# Mutating a minibinder against an LCCL domain-containing protein

The target is an LCCL domain-containing protein from Leotiomycetes.

Target sequence: MAAGPEVTLKDLGGDWVMNKTLSDDTDAVLALQGIGWFTRKAISLATVTLHVKQYIDENQIPHIDIDQTATGGLKGTSEYRTLDWVVRTHEDHLFGKLAAQSRFCTLEQVAEIDDDAFLRDGWLEGEEENSGPDGQRHVQNSAVNEEKGWTAHQVWGFAIIDGKRYYTRRVVVKKGSEVLKIRLVYNFQGKK

Starting binder: GEFLSAEDEAEAEELERQTEEQMKKMEKKFALAEAGEAGEETRLHPEDFAELNRIFGRFMEILLAGGQFERARKAFMKYAKRLLKLGQFSAALV

Structure prediction before any mutation:
Amino acid sequence: MAAGPEVTLKDLGGDWVMNKTLSDDTDAVLALQGIGWFTRKAISLATVTLHVKQYIDENQIPHIDIDQTATGGLKGTSEYRTLDWVVRTHEDHLFGKLAAQSRFCTLEQVAEIDDDAFLRDGWLEGEEENSGPDGQRHVQNSAVNEEKGWTAHQVWGFAIIDGKRYYTRRVVVKKGSEVLKIRLVYNFQGKK
Amino acid sequence: GEFLSAEDEAEAEELERQTEEQMKKMEKKFALAEAGEAGEETRLHPEDFAELNRIFGRFMEILLAGGQFERARKAFMKYAKRLLKLGQFSAALV
């Protein structure tokens, strides 16, 4: 389902499902990140729901916590993001060891990290998209896997696609000289 | 369809056995982690998935090269469903 204007990065809370028709294929990106072919094909069979909770903690730091489930209620991994731009490490069963950071951001801040136009194109930028503490309209995430030698940089926001408003992510993954760019589109399923 | 040579059939059967063994190992590690009992050597690691992918990949190569498409499809669905039960899916790239 497309998302109405009342749903913004100010509160992504609720359930979201990747729109496989409007999203770019993730297979090549997963391969570049070191995921084997069988695992990638198995993942393609799943319909994954994101269960998002977003809040501001007692220190006024925004958090976006994502739990994932698949068809039949199968429990997936959880990703708890602290939006303070502090690098944190963890180990993920799928992706391995990661050093990652997240924040609310402007497109100018995105360009300071990676000036690829793909990360800055196609966004709704009106005042109703204001979401961060200082009116930022995006979230950016940066992840590095030093052992496998890839980086992933993604920007979140809302975009008009085929005349409808969607939560989207634009992702650039780099390994050596390889650069892959994909857009992911999500259907809003409702607040929980 | 086609049939496998005796040598290819023996290799396919061994690879199927190895796939089952690896999957059971991983399922046990996952169960221990869910119970809060997994240590560093008994928790799932990316290397476990790499090994599964290597074994199963070779198994599928033999079956497909020998025209065993229905057998390959059944094996794929069996192990893909089990792999997904280990929480190996993501709609949100890191």

All structures and binding effects here are computed rather than measured, and may be mistaken.

## Trial 1

What do N53V and A91K do to the starting binder?

Prediction: They are expected to reduce affinity greatly. Originally, binder N53 hydrogen-bonds to the target's W37–T39 backbone and T39 side chain, which valine's side chain cannot do. Binder A91 sits against target V48. The variant cannot be placed reliably, so the cause is uncertain, and the start remains the incumbent.

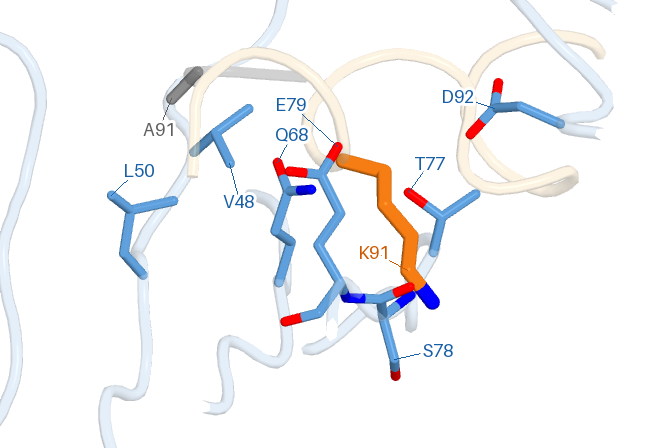
A91K overlaid on the earlier pose, with the old side chain gray, the new one orange, and target residues including V48 and Q68 blue. Each close-up shows one of several predicted models, with close polar atoms joined by dashes; the description keeps to bonds found in a majority of the models.

## Trial 2

How does the incumbent respond to F89G and A92V?

Prediction: The modelled interface improves, and both mutations carry forward. Glycine gives up F89's broad contact around target V48, A70 and L74, while position 92 stays peripheral. Binder L86 gains a backbone hydrogen bond to target H93, as binder A91 loses one to target Q68. These contacts do not readily explain the gain.

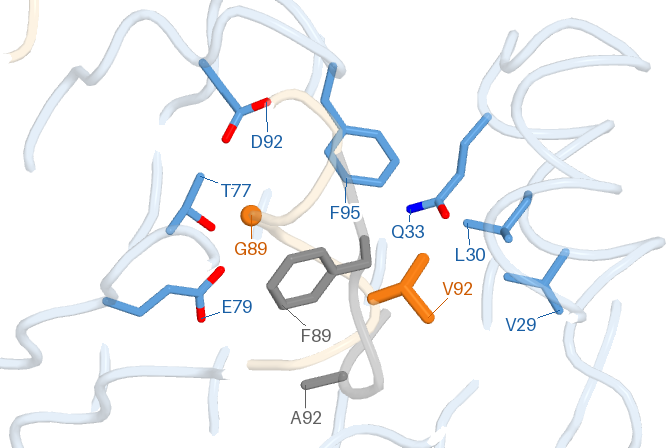
F89G and A92V near target L30, T77 and F95, with the old binder overlaid on the new pose.

## Trial 3

What follows from R43L with F56Y?

Prediction: The modelled interaction gets much weaker. Leucine removes binder R43's salt bridge to target E91, whereas tyrosine keeps F56's contacts with target W37 and F38. The lost charge pair is a plausible cause, though the added hydroxyl may contribute.

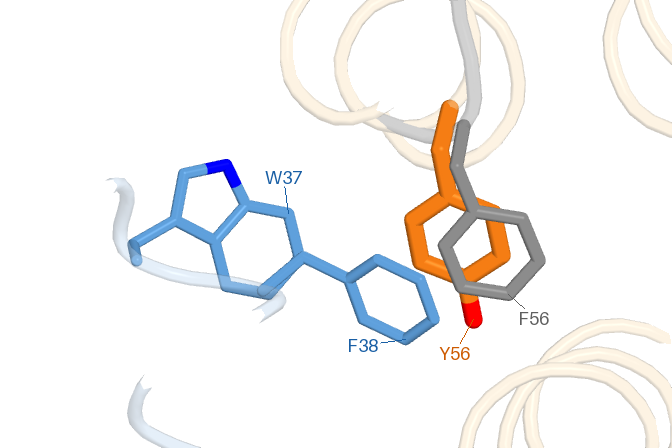
F56Y beside target W37 and F38.

## Trial 4

How do F49L and G87L fare?

Prediction: This pair is expected to enhance affinity and joins the incumbent. In binder helix 3, L87 reaches target I43, where glycine had no lasting contact. In helix 2, L49 only grazes target H93 and L94, which phenylalanine covered. The binder shifts, pairing its S90 backbone with target S78. The new contacts may outweigh the loosened ones.

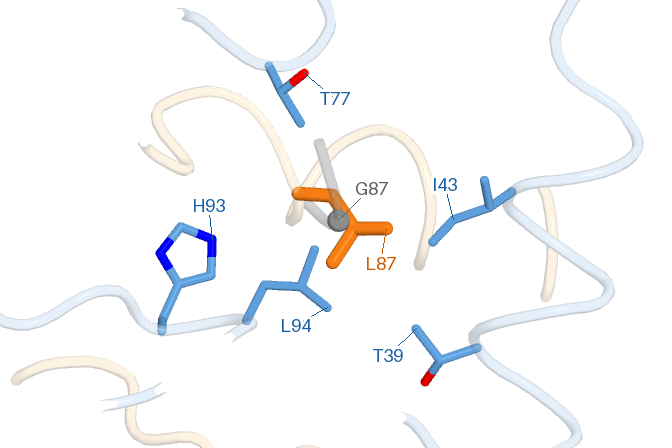
G87L near target I43 and L94.

## Trial 5

What happens with L83W and L93T?

Prediction: The modelled interface deteriorates sharply. In binder helix 3, W83 keeps leucine's contacts with target F38 and T39 and hydrogen-bonds to T39. However, binder N53 loses its hold on target F38 and the T39 backbone, suggesting that the large ring disturbs its neighbour. Position 93, in the binder's tail, makes little contact either way.

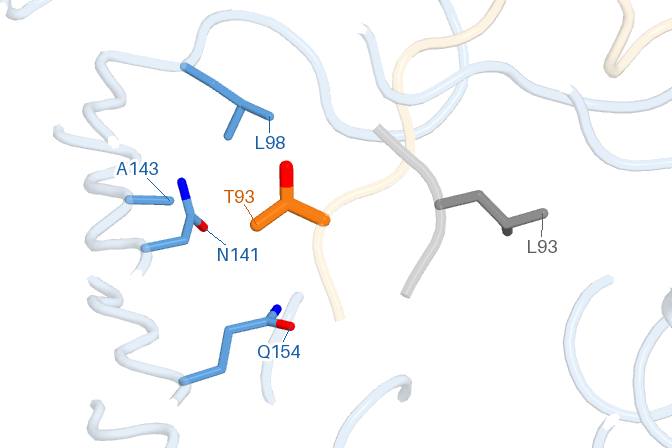
L93T near target L98 and Q154, with the old binder overlaid on the new pose.

## Trial 6

What is the effect of L44N plus L52V?

Prediction: Expected affinity is about unchanged, and the incumbent stays. Binder loop residue 44 loosens against target H93, as does helix residue 52 against target F38. Neither leucine appears essential.

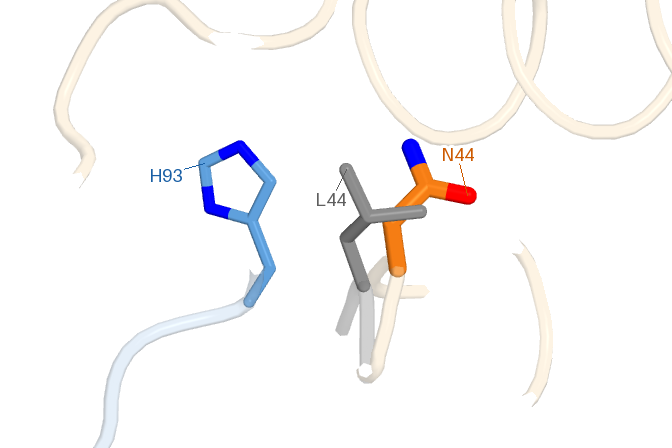
L44N beside target H93.

## Trial 7

How do N53M and V92I affect binding?

Prediction: A large reduction in affinity is expected, and no dependable bound arrangement emerges. Binder V92 only brushes target S78 and F95, so suspicion falls on position 53. Methionine, like valine, lacks the amide that bonds to the target's W37–T39 backbone.

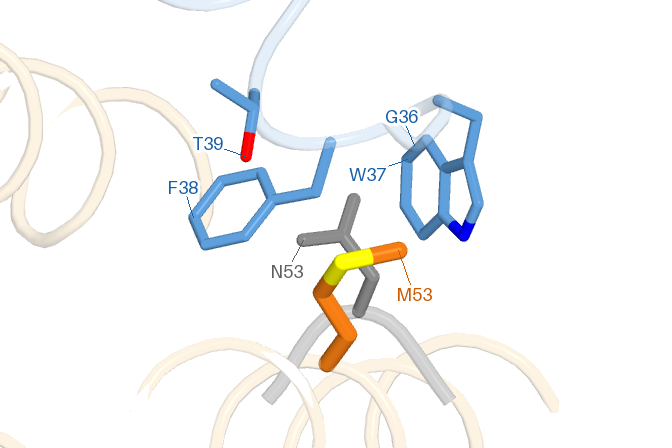
N53M beside target G36, W37, F38 and T39.

## Trial 8

What comes of the reversions L49F and V92A?

Prediction: The modelled interaction gets stronger, making this the incumbent. Binder F49 again covers target H93 and L94, and binder L87 also reaches that leucine. Binder A92 replaces valine's glancing contacts by lying against target E79 and pairing backbones with target S78. Both the ring's reach and alanine's compactness may help.

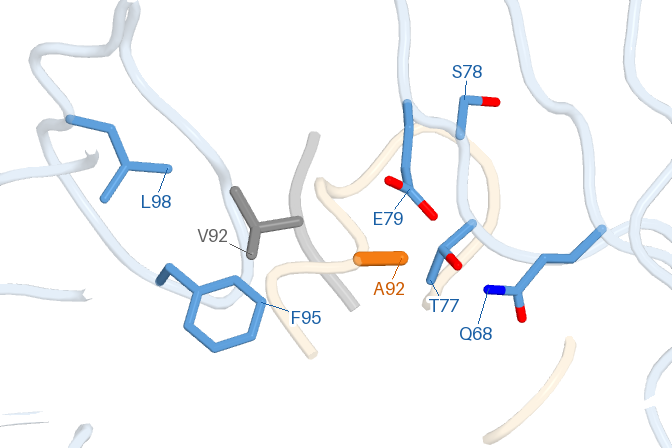
V92A near target S78, E79 and F95.

## Trial 9

Where do F76D and G89Q lead?

Prediction: The modelled interface deteriorates greatly. In binder helix 3, D76 forms a salt bridge with target K41 but abandons phenylalanine's contacts with target F38 and L45. Binder Q89 loses glycine's backbone pairing with target G76. The charge pair apparently cannot repay these losses.

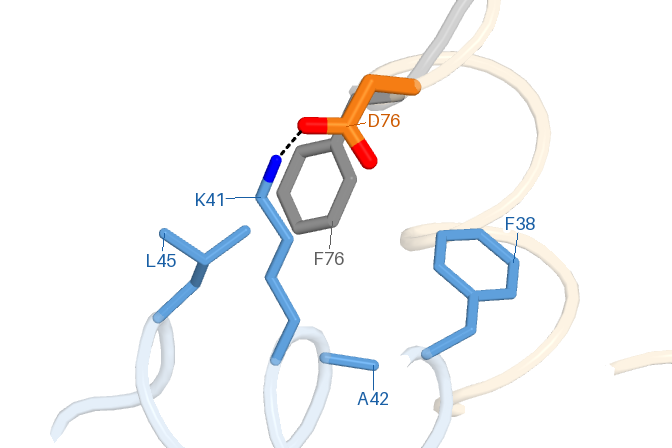
F76D among target F38, K41 and L45.

## Trial 10

What if the binder takes A80F and L83K?

Prediction: Affinity is expected to fall steeply. Binder residue 80 keeps target A42 but trades F38 for L45. Binder K83 hydrogen-bonds to target T39, while binder N53 loses its bonds to that threonine. Larger side chains on this helix face may crowd the asparagine.

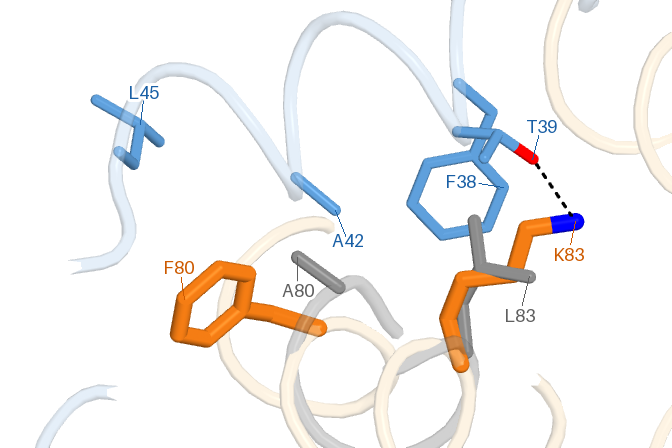
L83K and A80F near target F38, T39, A42 and L45.

## Trial 11

How does L83Y with A91K compare with the incumbent?

Prediction: The modelled interaction becomes far weaker. Binder Y83 adds a hydrogen bond to target T39, and binder K91 reaches target H90 while keeping its backbone bond to target D92. Binder V94 leaves target L30. These contacts scarcely explain the drop, though position 83 is shared with trials 5 and 10.

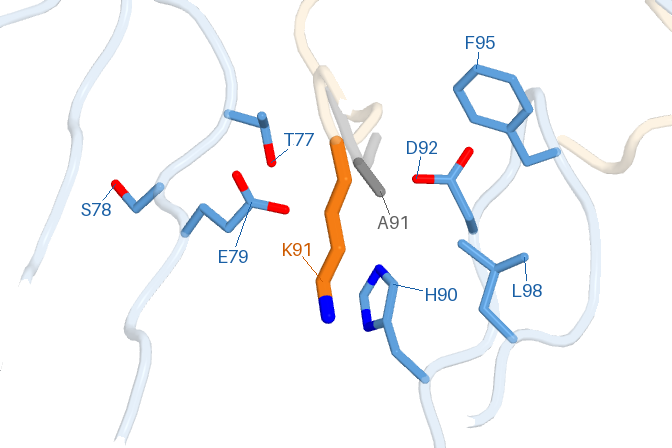
A91K near target H90 and D92.

## Trial 12

What do R43H and L87R change?

Prediction: They are expected to reduce affinity. Histidine loses the salt bridge to target E91. Binder R87 keeps target I43 but exchanges L94 for T77, and binder A92 unpairs from target S78. Either the missing bridge or a charge beside nonpolar surface could be responsible.

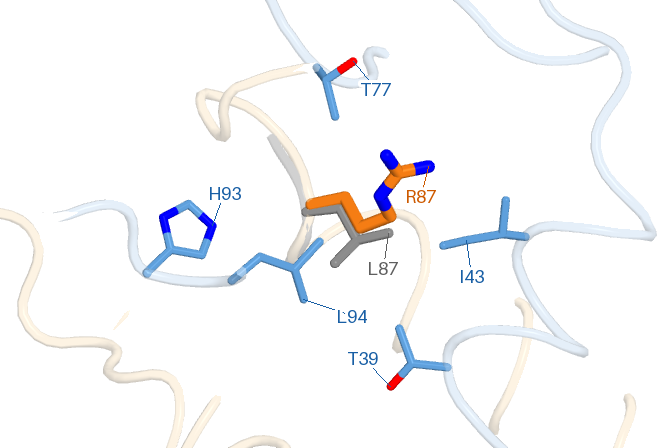
L87R near target I43, T77 and L94.

## Trial 13

What results from R43N and Q88L?

Prediction: The modelled interface deteriorates. Asparagine also forfeits the bridge to target E91. Binder residue 88 moves from target K75 to A70 and L74, while binder G89 unpairs from target G76 and binder L84 leaves target A42 and I43. The new hydrophobic contact seems insufficient compensation.

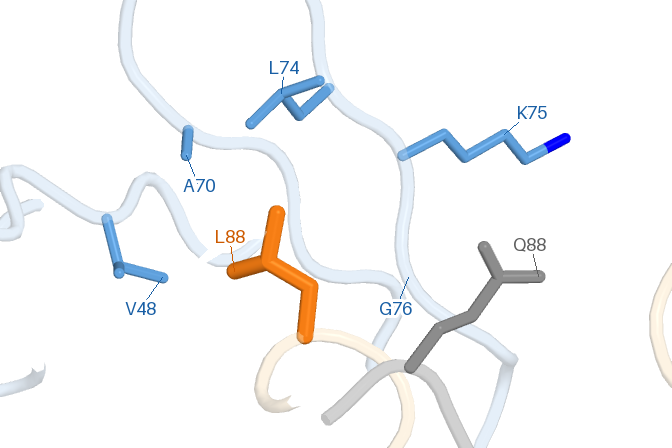
Q88L near target A70, L74 and K75.

## Trial 14

How does the binder behave with N53Y and F76G?

Prediction: The modelled interaction weakens drastically, with no trustworthy placement. Tyrosine removes the amide that bonds to target W37–T39, and glycine removes the ring lying on target F38, K41 and L45. Their contributions cannot be separated.

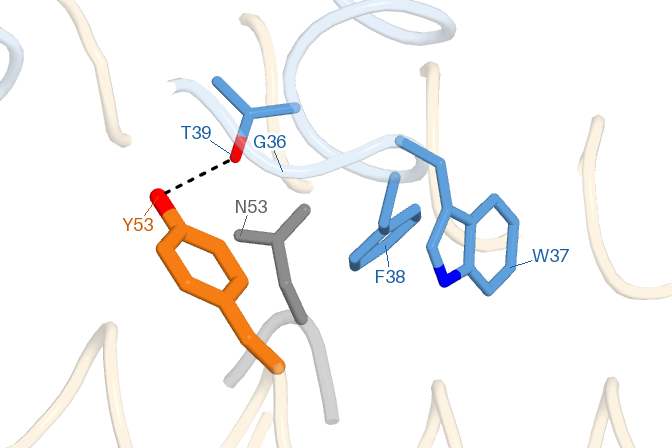
N53Y beside target G36, W37, F38 and T39.

## Trial 15

What about L84Y with L93E?

Prediction: The modelled interface is about as good, and neither mutation is kept. Binder Y84 retains target I43 and trades A42 for A46, A70, L74 and G76. Binder E93 still lies against target F95, L98 and W150, but loses a backbone bond to target Q154. Gains and losses may cancel.

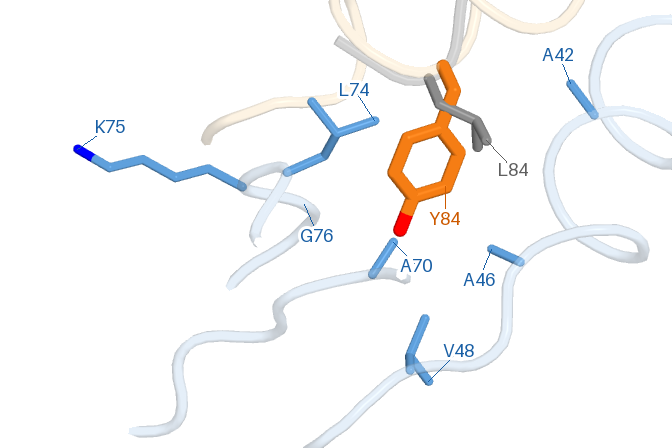
L84Y near target A46, A70 and L74.

## Trial 16

What does pairing A91K with L93F do?

Prediction: The modelled interaction holds roughly steady, leaving the incumbent in place. Binder K91 adds contacts with target H90 and L98, binder F93 swaps target W150 for A143, and both keep their backbone bonds. Lysine's apparent tolerance here suggests that N53V and L83Y drive the losses in trials 1 and 11.

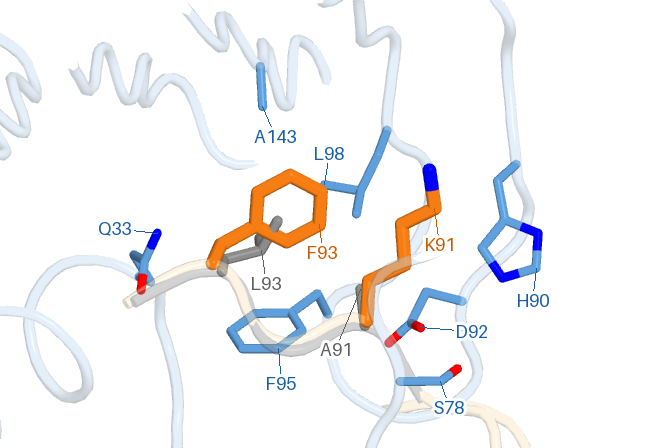
L93F and A91K near target H90, F95, L98 and A143.

## Trial 17

How do F76I and L86R perform?

Prediction: Reduced affinity is expected. Binder I76 keeps target K41 but misses F38 and L45, while binder R86 preserves the backbone bond to target H93. Binder G89 and S90 unpair from target G76 and S78. Isoleucine's shorter reach is a plausible cause, though not an isolated one.

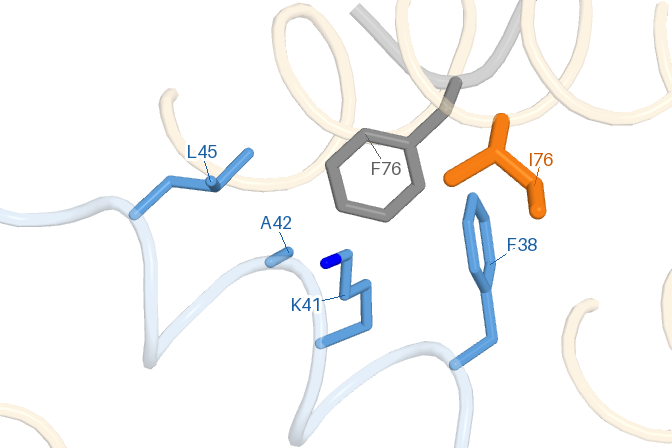
F76I among target F38, K41 and L45.

## What the target wants

The best design comes from trial 8. It differs from the start only by G87L and F89G, yet its modelled interaction is much stronger.

Final binder: GEFLSAEDEAEAEELERQTEEQMKKMEKKFALAEAGEAGEETRLHPEDFAELNRIFGRFMEILLAGGQFERARKAFMKYAKRLLKLLQGSAALV

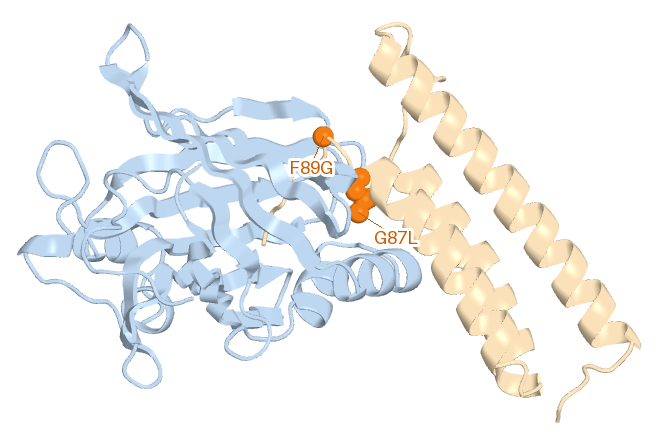
The final complex, with the target pale blue, the binder pale orange, and the changes G87L and F89G as orange spheres.

The predictions favor a small polar anchor amid hydrophobic packing. Binder N53 supplies an amide to the target's W37–T39 backbone, while binder F56, F76, Y79, A80 and L83 surround target F38. An aromatic ring seems to suit position 76, and leucine position 83. Nearby, the favored binder sets aromatic F49 on target H93 and L94, nonpolar L87 across target I43 and L94, and positive R43 against target E91.

In the binder's tail, the predictions favor small G89 and A92, whose backbones pair with the target strand at G76 and S78. Binder positions 44, 52, 84, 91 and 93 appear more permissive.

Because mutations come in pairs, these preferences are inferences. They argue against replacing binder N53, shrinking F76, removing R43's charge, or putting bulky or charged residues at position 83, even when the substitute gains a hydrogen bond or salt bridge.